Tuning an antibody Fv against a DUF3802 family protein

The target is a DUF3802 family protein, or possibly one domain of it: MTPAKISDACTEFLSLIEVLDDAYWEASTIPNKDTIYDVLSVFQQEAAELNKLSIQDHHYPYEMITEGIRQVSPKLHRLQASVSQVVERTQTQVRLRQLLKNVMLIIEQQANRWSSHE

The starting antibody has these heavy and light variable domains: VH: QVQLQQSGPRLVRPSQTLSLTCAISGDSVSNFNVWWSWIRQSPSRGLEWLGRTLVAGGSINDYAVSVKSRITVNPDTSRNQFTLQLNSVTPEDTALYYCARVPSIGITGIGRYFEYWGQGTLVTVSS VL: QSALTQPASVSGSPGQSITISCTGTSSDFGLRTPANWYQQHPDKAPKVLLYETSKRASGVSSRFSGSKSGNTASLTISGLQAEDQADYHCSSKSVDVPGVFGGGTKLTVL

Co-folded model of the target and the binder:
């Protein structure tokens, strides 16, 4: 299994941010908007840190930078389980499910490192 | 100040490839927080988004369904520009073509509007 | 692909206020998705007037204001001036495409 590169993380995180923003604006209730934003804000903070890296370093392995991203996995699982309830539009649901799978692979690769040493 | 300067041929024959260039000043095509987009305008279809690119190590590209099989948008970091290629053109591709800068919501949360536009290039597709 | 609906034309006299509507379906527009507005003078590229429904772009007069209710966004121009004569385009982001535009509204200042 090849470790995710910084370029892979940038691609998937920025794509996830775009779809979560779609879901946020589409949501019809404040609780649903809050659920979406709780995940969206974590990835915006991580993307801001990734933006500080040189483009030449993007071939190195990705490592979590912010505290929020290190703690995001339960929020991702909760959102994945509730996509149909939280996300209004079917096309947004389809896009979000795929991006959540892609991002969770990257995040859980990091979490597996932690759990194997804990 | 960000400015977008377009160049490219104004006449293209049917079945050939339309190629346009958008040169950027006051920003970088590699700006992680910006989508670089192409839009066209015609009397019959109005303003129509065609595609976009964002540089994040590699590029992230999105294309409109109507042109997805024929379009490529490429960033060029060495010249600080990006290009549009539209293959197999027909007279229905005759339009005024614009490039545009679109802030990504990735860092600031502010975006999703065509902030700066190039001057436009009228491309006629005819024999 | 669905388009946002704008009136083809509106007119007003100098000093009046006018409003241009932009209506979409819930698939394109109606679920609180923000609207953007662009001004285009003849033979010029569009320029952004409003983003996020009501926020003015840099250098845009406070005479331009925006709102959105349900599936309809509105651009209001108060104190109409001759230089406001232009085409006005609304847009929003569809979940399927980054930009969906209305058909445009030609404003004539009488």
């Amino acid at each position: 299994m090849t470790p995710a590169k910084i370029s892979d993380a940038c691609t998937e995180f920025l794509s996830l941010i775009e779809v979560l923003d779609d879901a946020y604006w589409e949501a019809s209730t404040i609780p649903n908007k809050d659920t979406i934003y709780d995940v969206l804000s974590v990835f915006q903070q991580e993307a801001a840190e990734l933006n500080k890296l040189s483009i030449q370093d993007h071939h190195y392995p990705y490592e979590m930078i912010t505290e929020g991203i290190r703690q995001v996995s339960p929020k991702l699982h909760r959102l994945q389980a509730s996509v149909s309830q939280v996300v209004e539009r079917t096309q947004t649901q389809v896009r979000l499910r795929q991006l959540l799978k892609n991002v969770m692979l990257i995040i859980e690769q990091q979490a597996n490192r932690w759990s194997s040493h804990e | 100040q960000v400015q977008l300067q377009q160049s490219g041929p104004r006449l293209v024959r049917p079945s050939q490839t339309l190629s346009l260039t958008c040169a950027i000043s006051g920003d970088s095509v590699s700006n992680f927080n910006v989508w670089w987009s192409w839009i066209r305008q015609s009397p019959s279809r109005g303003l129509e988004w065609l595609g976009r690119t964002l540089v994040a190590g590699g590029s992230i590209n999105d294309y409109a369904v109507s042109v997805k099989s024929r379009i490529t948008v490429n960033p060029d970091t060495s010249r600080n520009q990006f290009t549009l290629q539209l293959n197999s053109v027909t007279p229905e591709d005759t339009a005024l073509y614009y490039c545009a800068r679109v802030p990504s919501i990735g860092i600031t949360g502010i975006g999703r509007y065509f902030e700066y536009w190039g001057q436009g290039t009228l491309v006629t597709v005819s024999s | 692909q669905s388009a946002l609906t704008q009136p083809a034309s509106v007119s007003g006299s100098p000093g009046q206020s006018i409003t241009i509507s932009c209506t979409g379906t819930s698939s394109d527009f109606g679920l609180r998705t923000p609207a953007n507005w662009y001004q285009q003078h003849p033979d010029k590229a569009p320029k952004v007037l409003l983003y996020e429904t009501s926020k003015r772009a840099s250098g845009v007069s406070s005479r331009f204001s925006g709102s959105k209710s349900g599936n309809t966004a509105s651009l209001t121009i108060s104190g109409l001036q001759a230089e406001d004569q232009a085409d006005y385009h609304c847009s929003s982001k569809s979940v399927d495409v980054p930009g969906v535009f209305g058909g445009g509204t030609k404003l004539t200042v009488l």

The site is mostly helical. Target E18, D21 and D22 form an acidic patch that meets heavy R112, while nearby target L14, I17 and A47 offer nonpolar surface to the heavy loops. The light chain covers target W25, E26 and the loop holding E88 and R89. Antibody residues are labelled heavy or light, and numbering runs sequentially along each chain. All structures and binding changes here are computed, not measured, and may be mistaken.

The first step, light R32V, is predicted to leave binding about the same. The arginine sits near target K33, a like charge, whereas valine rests against target E26. Light V95 also loses its contact with target D22, so gains and losses may cancel. The starting design remains the current lead.

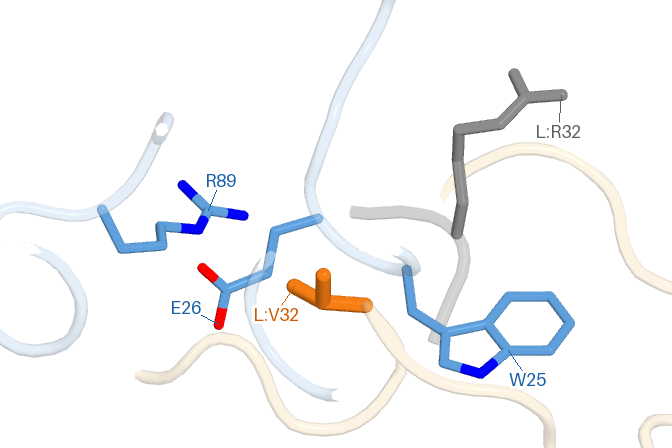
Light R32V beside target W25, E26 and R89, with the old side chain gray, the new one orange and target residues blue. These views use one predicted model apiece and draw its polar contacts as dashes; the text counts only contacts that most of the models share.

Heavy G57A and heavy I105R together are predicted to boost binding. The pose shifts, and heavy 57 trades a backbone hydrogen bond to target H58 for one to N51, while the alanine lies against target C10. Heavy 105 gives up target I17 and Q44 but forms a salt bridge with D21. Added packing or charge pairing could explain the gain, and both mutations enter the current lead.

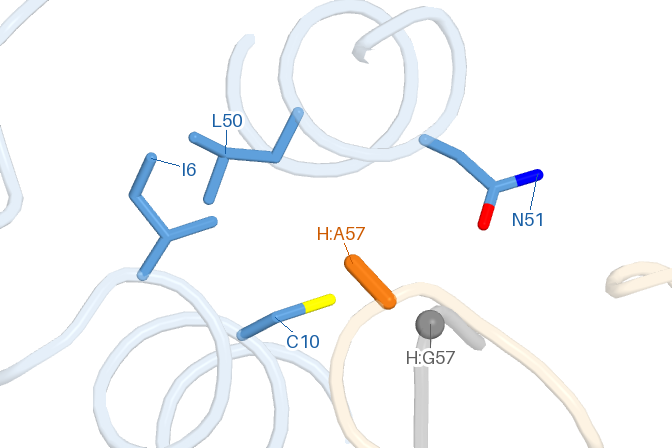
Heavy G57A among target I6, C10, L50 and N51.

Pairing heavy L54R with light D96G is predicted to diminish binding. Heavy 54 exchanges nonpolar contact with target L14 for a salt bridge to E18, and light 96 loses a glancing touch on target R95. A new charge pair may not repay the lost packing and the cost of shedding water. Neither mutation is kept.

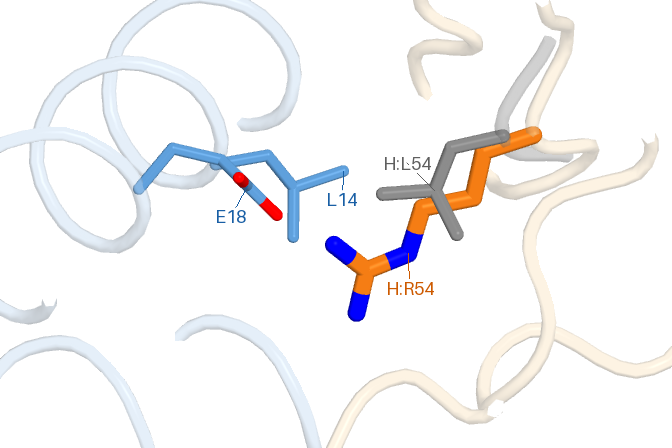
Heavy L54R next to target L14 and E18.

With heavy G106A and heavy T108A, predicted binding hardly moves. Heavy 106 only grazes target Q44 before and after, and heavy 108 has no stable partner in either form. Elsewhere, light R32 gains target E26 while heavy I107 loses target Y37. The current lead is unchanged.

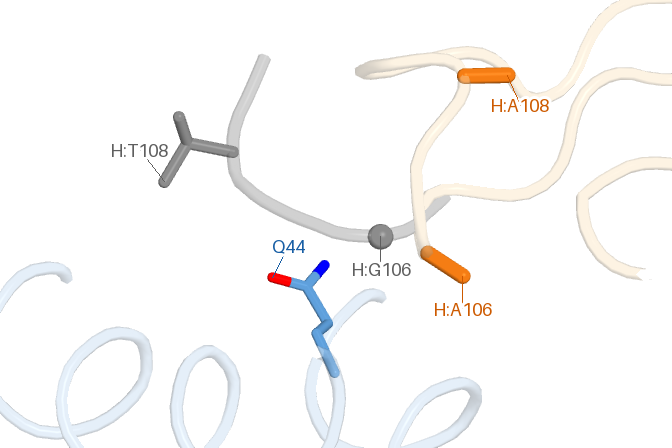
Heavy G106A and T108A with target Q44.

Heavy A57H with heavy I60A is predicted to diminish binding sharply. In the current lead, heavy A57 meets target C10 and N51, and heavy I60 leans on target L14. The mutant cannot be placed reliably, so its contacts are unknown. Histidine may be too bulky, or alanine may remove useful packing, and the pair is dropped.

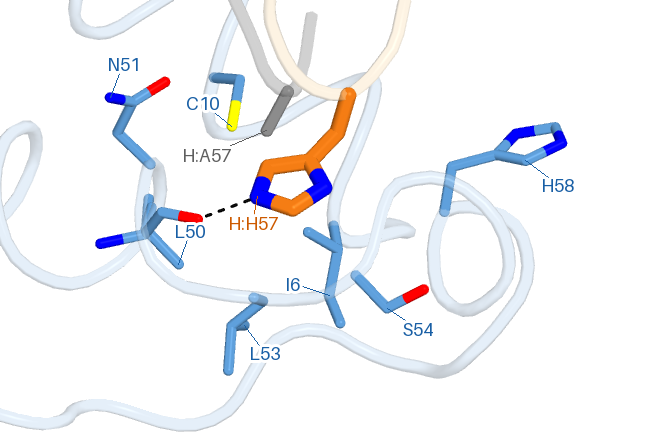
Heavy A57H amid target residues including C10, L50, N51 and H58.

The next step combines heavy S104L and light L31A, and is predicted to boost binding greatly. The serine has no lasting contact, but leucine reaches target E18, whose side-chain carbons can support nonpolar packing. Light 31 swaps contact with target R89 for a backbone hydrogen bond to E88, and neighbouring light R32 settles against target E26 and A27. Filling a gap in one loop and making room in another may both help. The current lead takes both mutations.

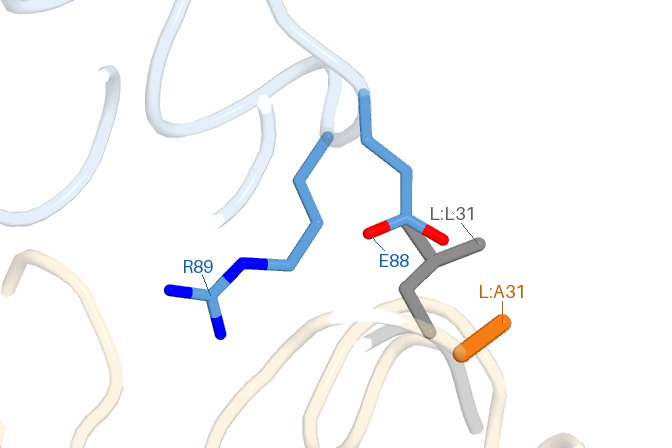
Light L31A beside target E88 and R89.

A large drop in binding is predicted for heavy I107F with light A31L. Heavy I107 nestles among target Y24, Y37 and L40, whereas phenylalanine finds no stable contact, perhaps because its rigid ring fits poorly. Restoring leucine at light 31 removes the backbone bond to target E88, and light R32 loses its bond to target E26. Despite a new salt bridge from light D28 to target R89, the pair is discarded.

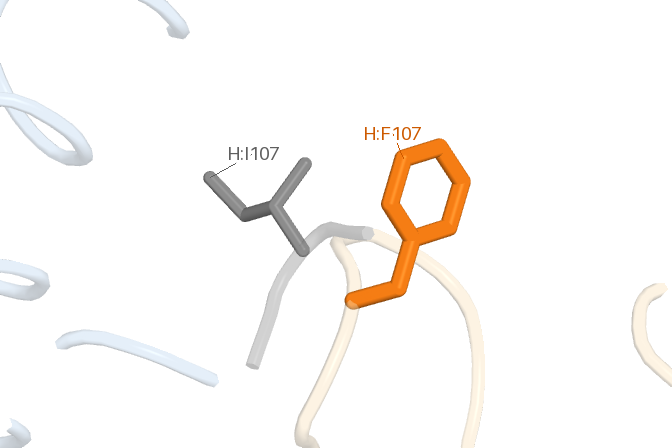
Heavy I107F, with no target residue near enough to draw.

Heavy F32I alone is predicted to diminish binding strongly. Phenylalanine lies against target A48 and N51, while isoleucine touches L14, A47 and N51. Hydrogen bonds from heavy G58 to target T11 and from light R32 to target E26 disappear. The flat ring probably helps seat the whole antibody in a way that a branched side chain cannot, so heavy F32 stays.

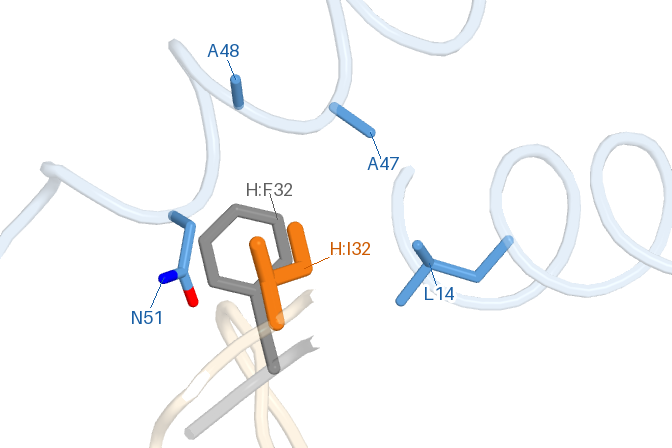
Heavy F32I against target L14, A47, A48 and N51.

Heavy R105T is predicted to boost binding. The salt bridge to target D21 gives way to a hydrogen bond, plus packing against target I17 and D21. Around it, heavy L104 reaches target I17, the heavy G106 backbone bonds to target D21, and heavy T108 bonds to target Q44, although heavy L54 loses target L14. Threonine seems to combine the packing of the original isoleucine with a polar partner for the aspartate. It joins the current lead.

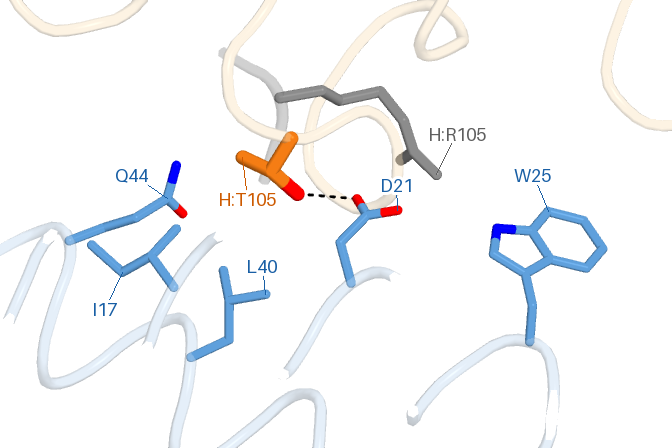
Heavy R105T among target I17, D21, W25, L40 and Q44.

Combining heavy F32T and heavy L104K is predicted to diminish binding severely. Threonine keeps target N51 but loses A47 and A48. Lysine holds none of the leucine's contacts with target L14, I17 and E18, and heavy T105 lets go of target I17 and D21. A positive charge seems a poor substitute for packing here, even beside an acidic patch. The current lead stands.

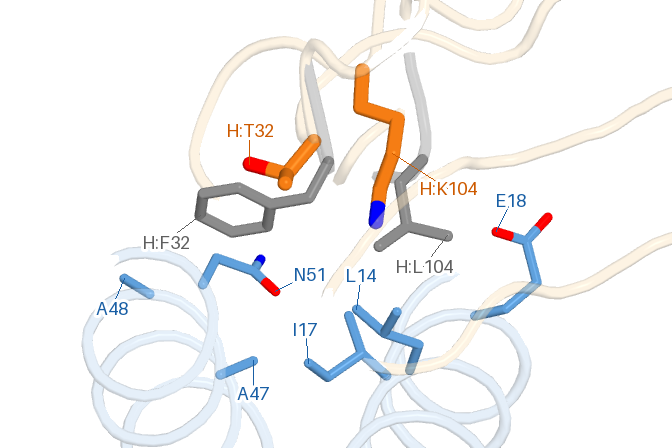
Heavy F32T and L104K with target L14, I17, E18, A47, A48 and N51.

For heavy F32I with heavy L104S, predicted binding falls steeply. Isoleucine touches target L14 and N51 but leaves A47 and A48, and serine merely brushes target E18. The backbones of heavy G106 and I107 lose their bonds to target D21. Heavy F32I is already costly alone in an earlier lead, so the serine's share is uncertain. Neither is retained.

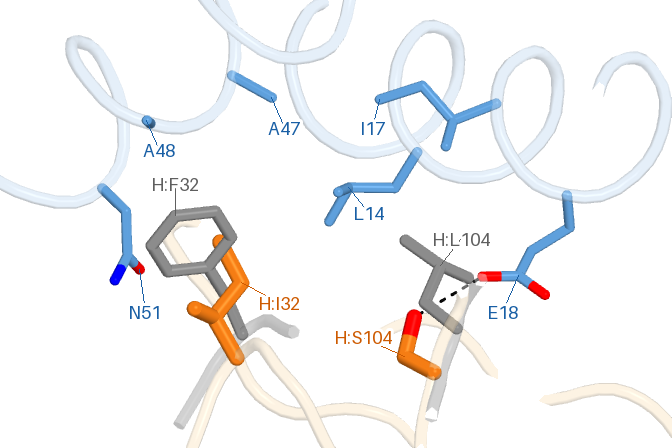
Heavy F32I and L104S with target L14, I17, E18, A47, A48 and N51.

Heavy R112G plus light S27R is predicted to diminish binding greatly. Heavy R112 forms salt bridges with target D21 and D22 and bonds to the E18 backbone, while the light S27 backbone bonds to target Q91. No dependable pose emerges for the mutant. Stripping the acidic patch of its arginine is a plausible cause, though this step does not isolate it. Both are set aside.

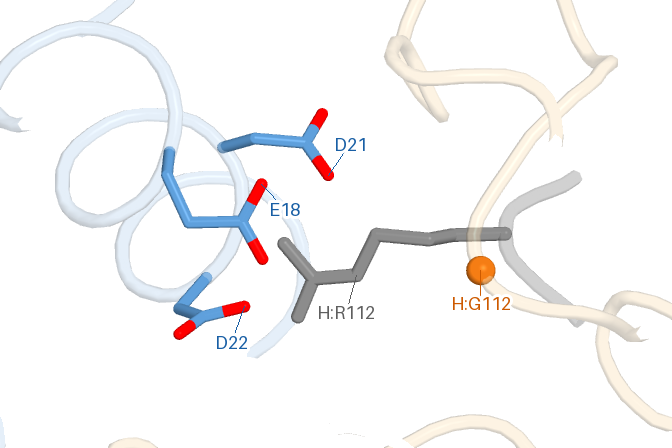
Heavy R112G near target E18, D21 and D22.

Heavy G58L and heavy I60V bring a large predicted loss of binding and are not kept. Leucine touches target S7, but the glycine's backbone bond to target T11 is gone, and the shorter valine scarcely reaches that threonine. Heavy A57 also loses its bond to target N51, suggesting that this loop needs to lie close to the helices.

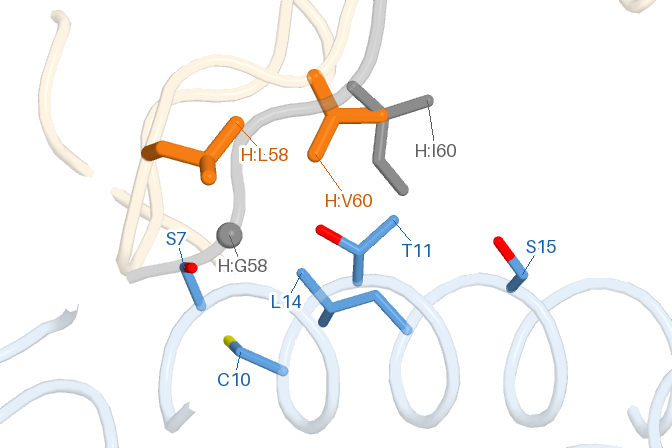
Heavy G58L and I60V along target S7, C10, T11, L14 and S15.

Together, heavy A57S and light E52I are predicted to diminish binding by a wide margin. The pose shifts, and heavy 57 leaves target C10, N51 and H58 for S7. Light 52 contacts target W25 with either side chain. The contacts therefore point toward the serine, whose hydroxyl may not suit the alanine's niche, but the light mutation could contribute. The current lead is retained.

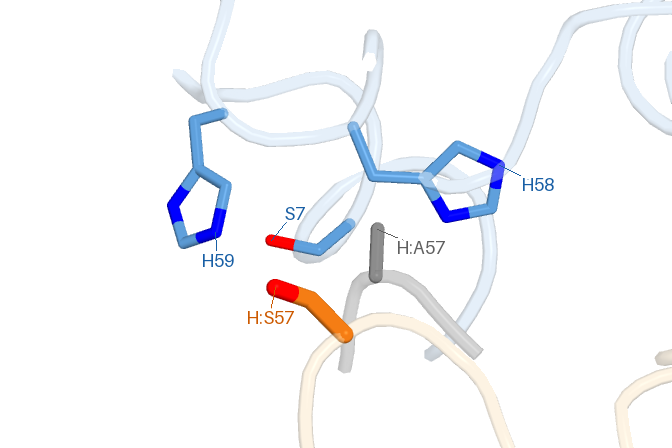
Heavy A57S near target S7, H58 and H59.

On its own, heavy R52H is predicted to diminish binding sharply. Arginine forms a salt bridge with target E18, whereas histidine, shorter and mostly neutral, makes no persistent contact. Heavy T105 also loses its packing against target I17 and its bond to D21. Reach and charge both seem to matter, and the arginine stays.

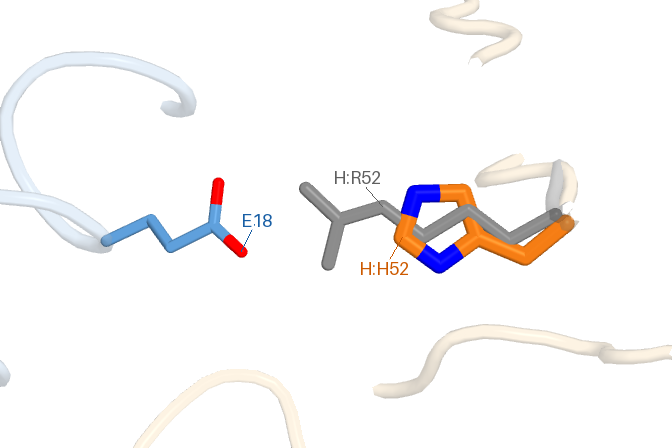
Heavy R52H with target E18.

Heavy I107Y with light T33Q gives much weaker predicted binding. Tyrosine loses the isoleucine's contacts with target Y24, Y37 and L40 and its backbone bond to D21. Light 33 goes from skimming target E88 and R89 to a hydrogen bond with E26. The echo of the phenylalanine variant suggests that rings fit heavy 107 poorly, though neither is tested alone. The pair is dropped.

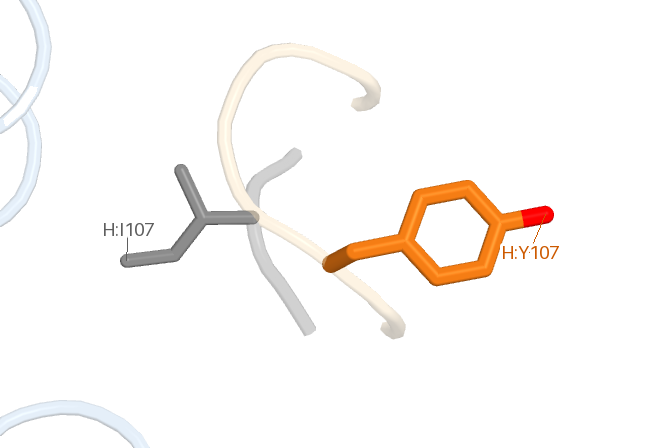
Heavy I107Y, with no target residue close enough to show.

The best design carries heavy G57A, S104L and I105T with light L31A, and is predicted to bind far better than the start, through a confidently modelled interface: VH: QVQLQQSGPRLVRPSQTLSLTCAISGDSVSNFNVWWSWIRQSPSRGLEWLGRTLVAAGSINDYAVSVKSRITVNPDTSRNQFTLQLNSVTPEDTALYYCARVPLTGITGIGRYFEYWGQGTLVTVSS VL: QSALTQPASVSGSPGQSITISCTGTSSDFGARTPANWYQQHPDKAPKVLLYETSKRASGVSSRFSGSKSGNTASLTISGLQAEDQADYHCSSKSVDVPGVFGGGTKLTVL

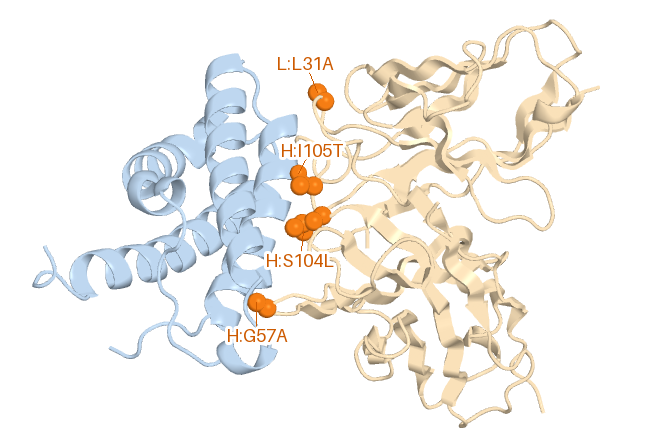
The final complex, with the target pale blue, the antibody pale orange and side chains that differ from the start as orange spheres.

Against this target, the predictions favor meeting the acidic patch with long positive side chains at heavy R52, heavy R112 and light K93, supported by a hydrogen bond from heavy W35. Beside them, they favor close packing over extra charge: leucine at heavy 104 against target L14 and I17, threonine at heavy 105 bonding to target D21, and isoleucine at heavy 107 among target Y24, Y37 and L40. They also favor an aromatic ring at heavy 32, and small residues at heavy 57, heavy 58 and light 31, where the backbone itself bonds to the target.

The predictions disfavor bulk at those small positions, rings at heavy 107, smaller replacements for heavy F32, shortening the arginines at heavy 52 and 112, and trading nonpolar contact for charge at heavy 54 or 104. The preferences at heavy 32, 52 and 105 rest on single mutations, while the others are inferred from paired mutations and modelled contacts.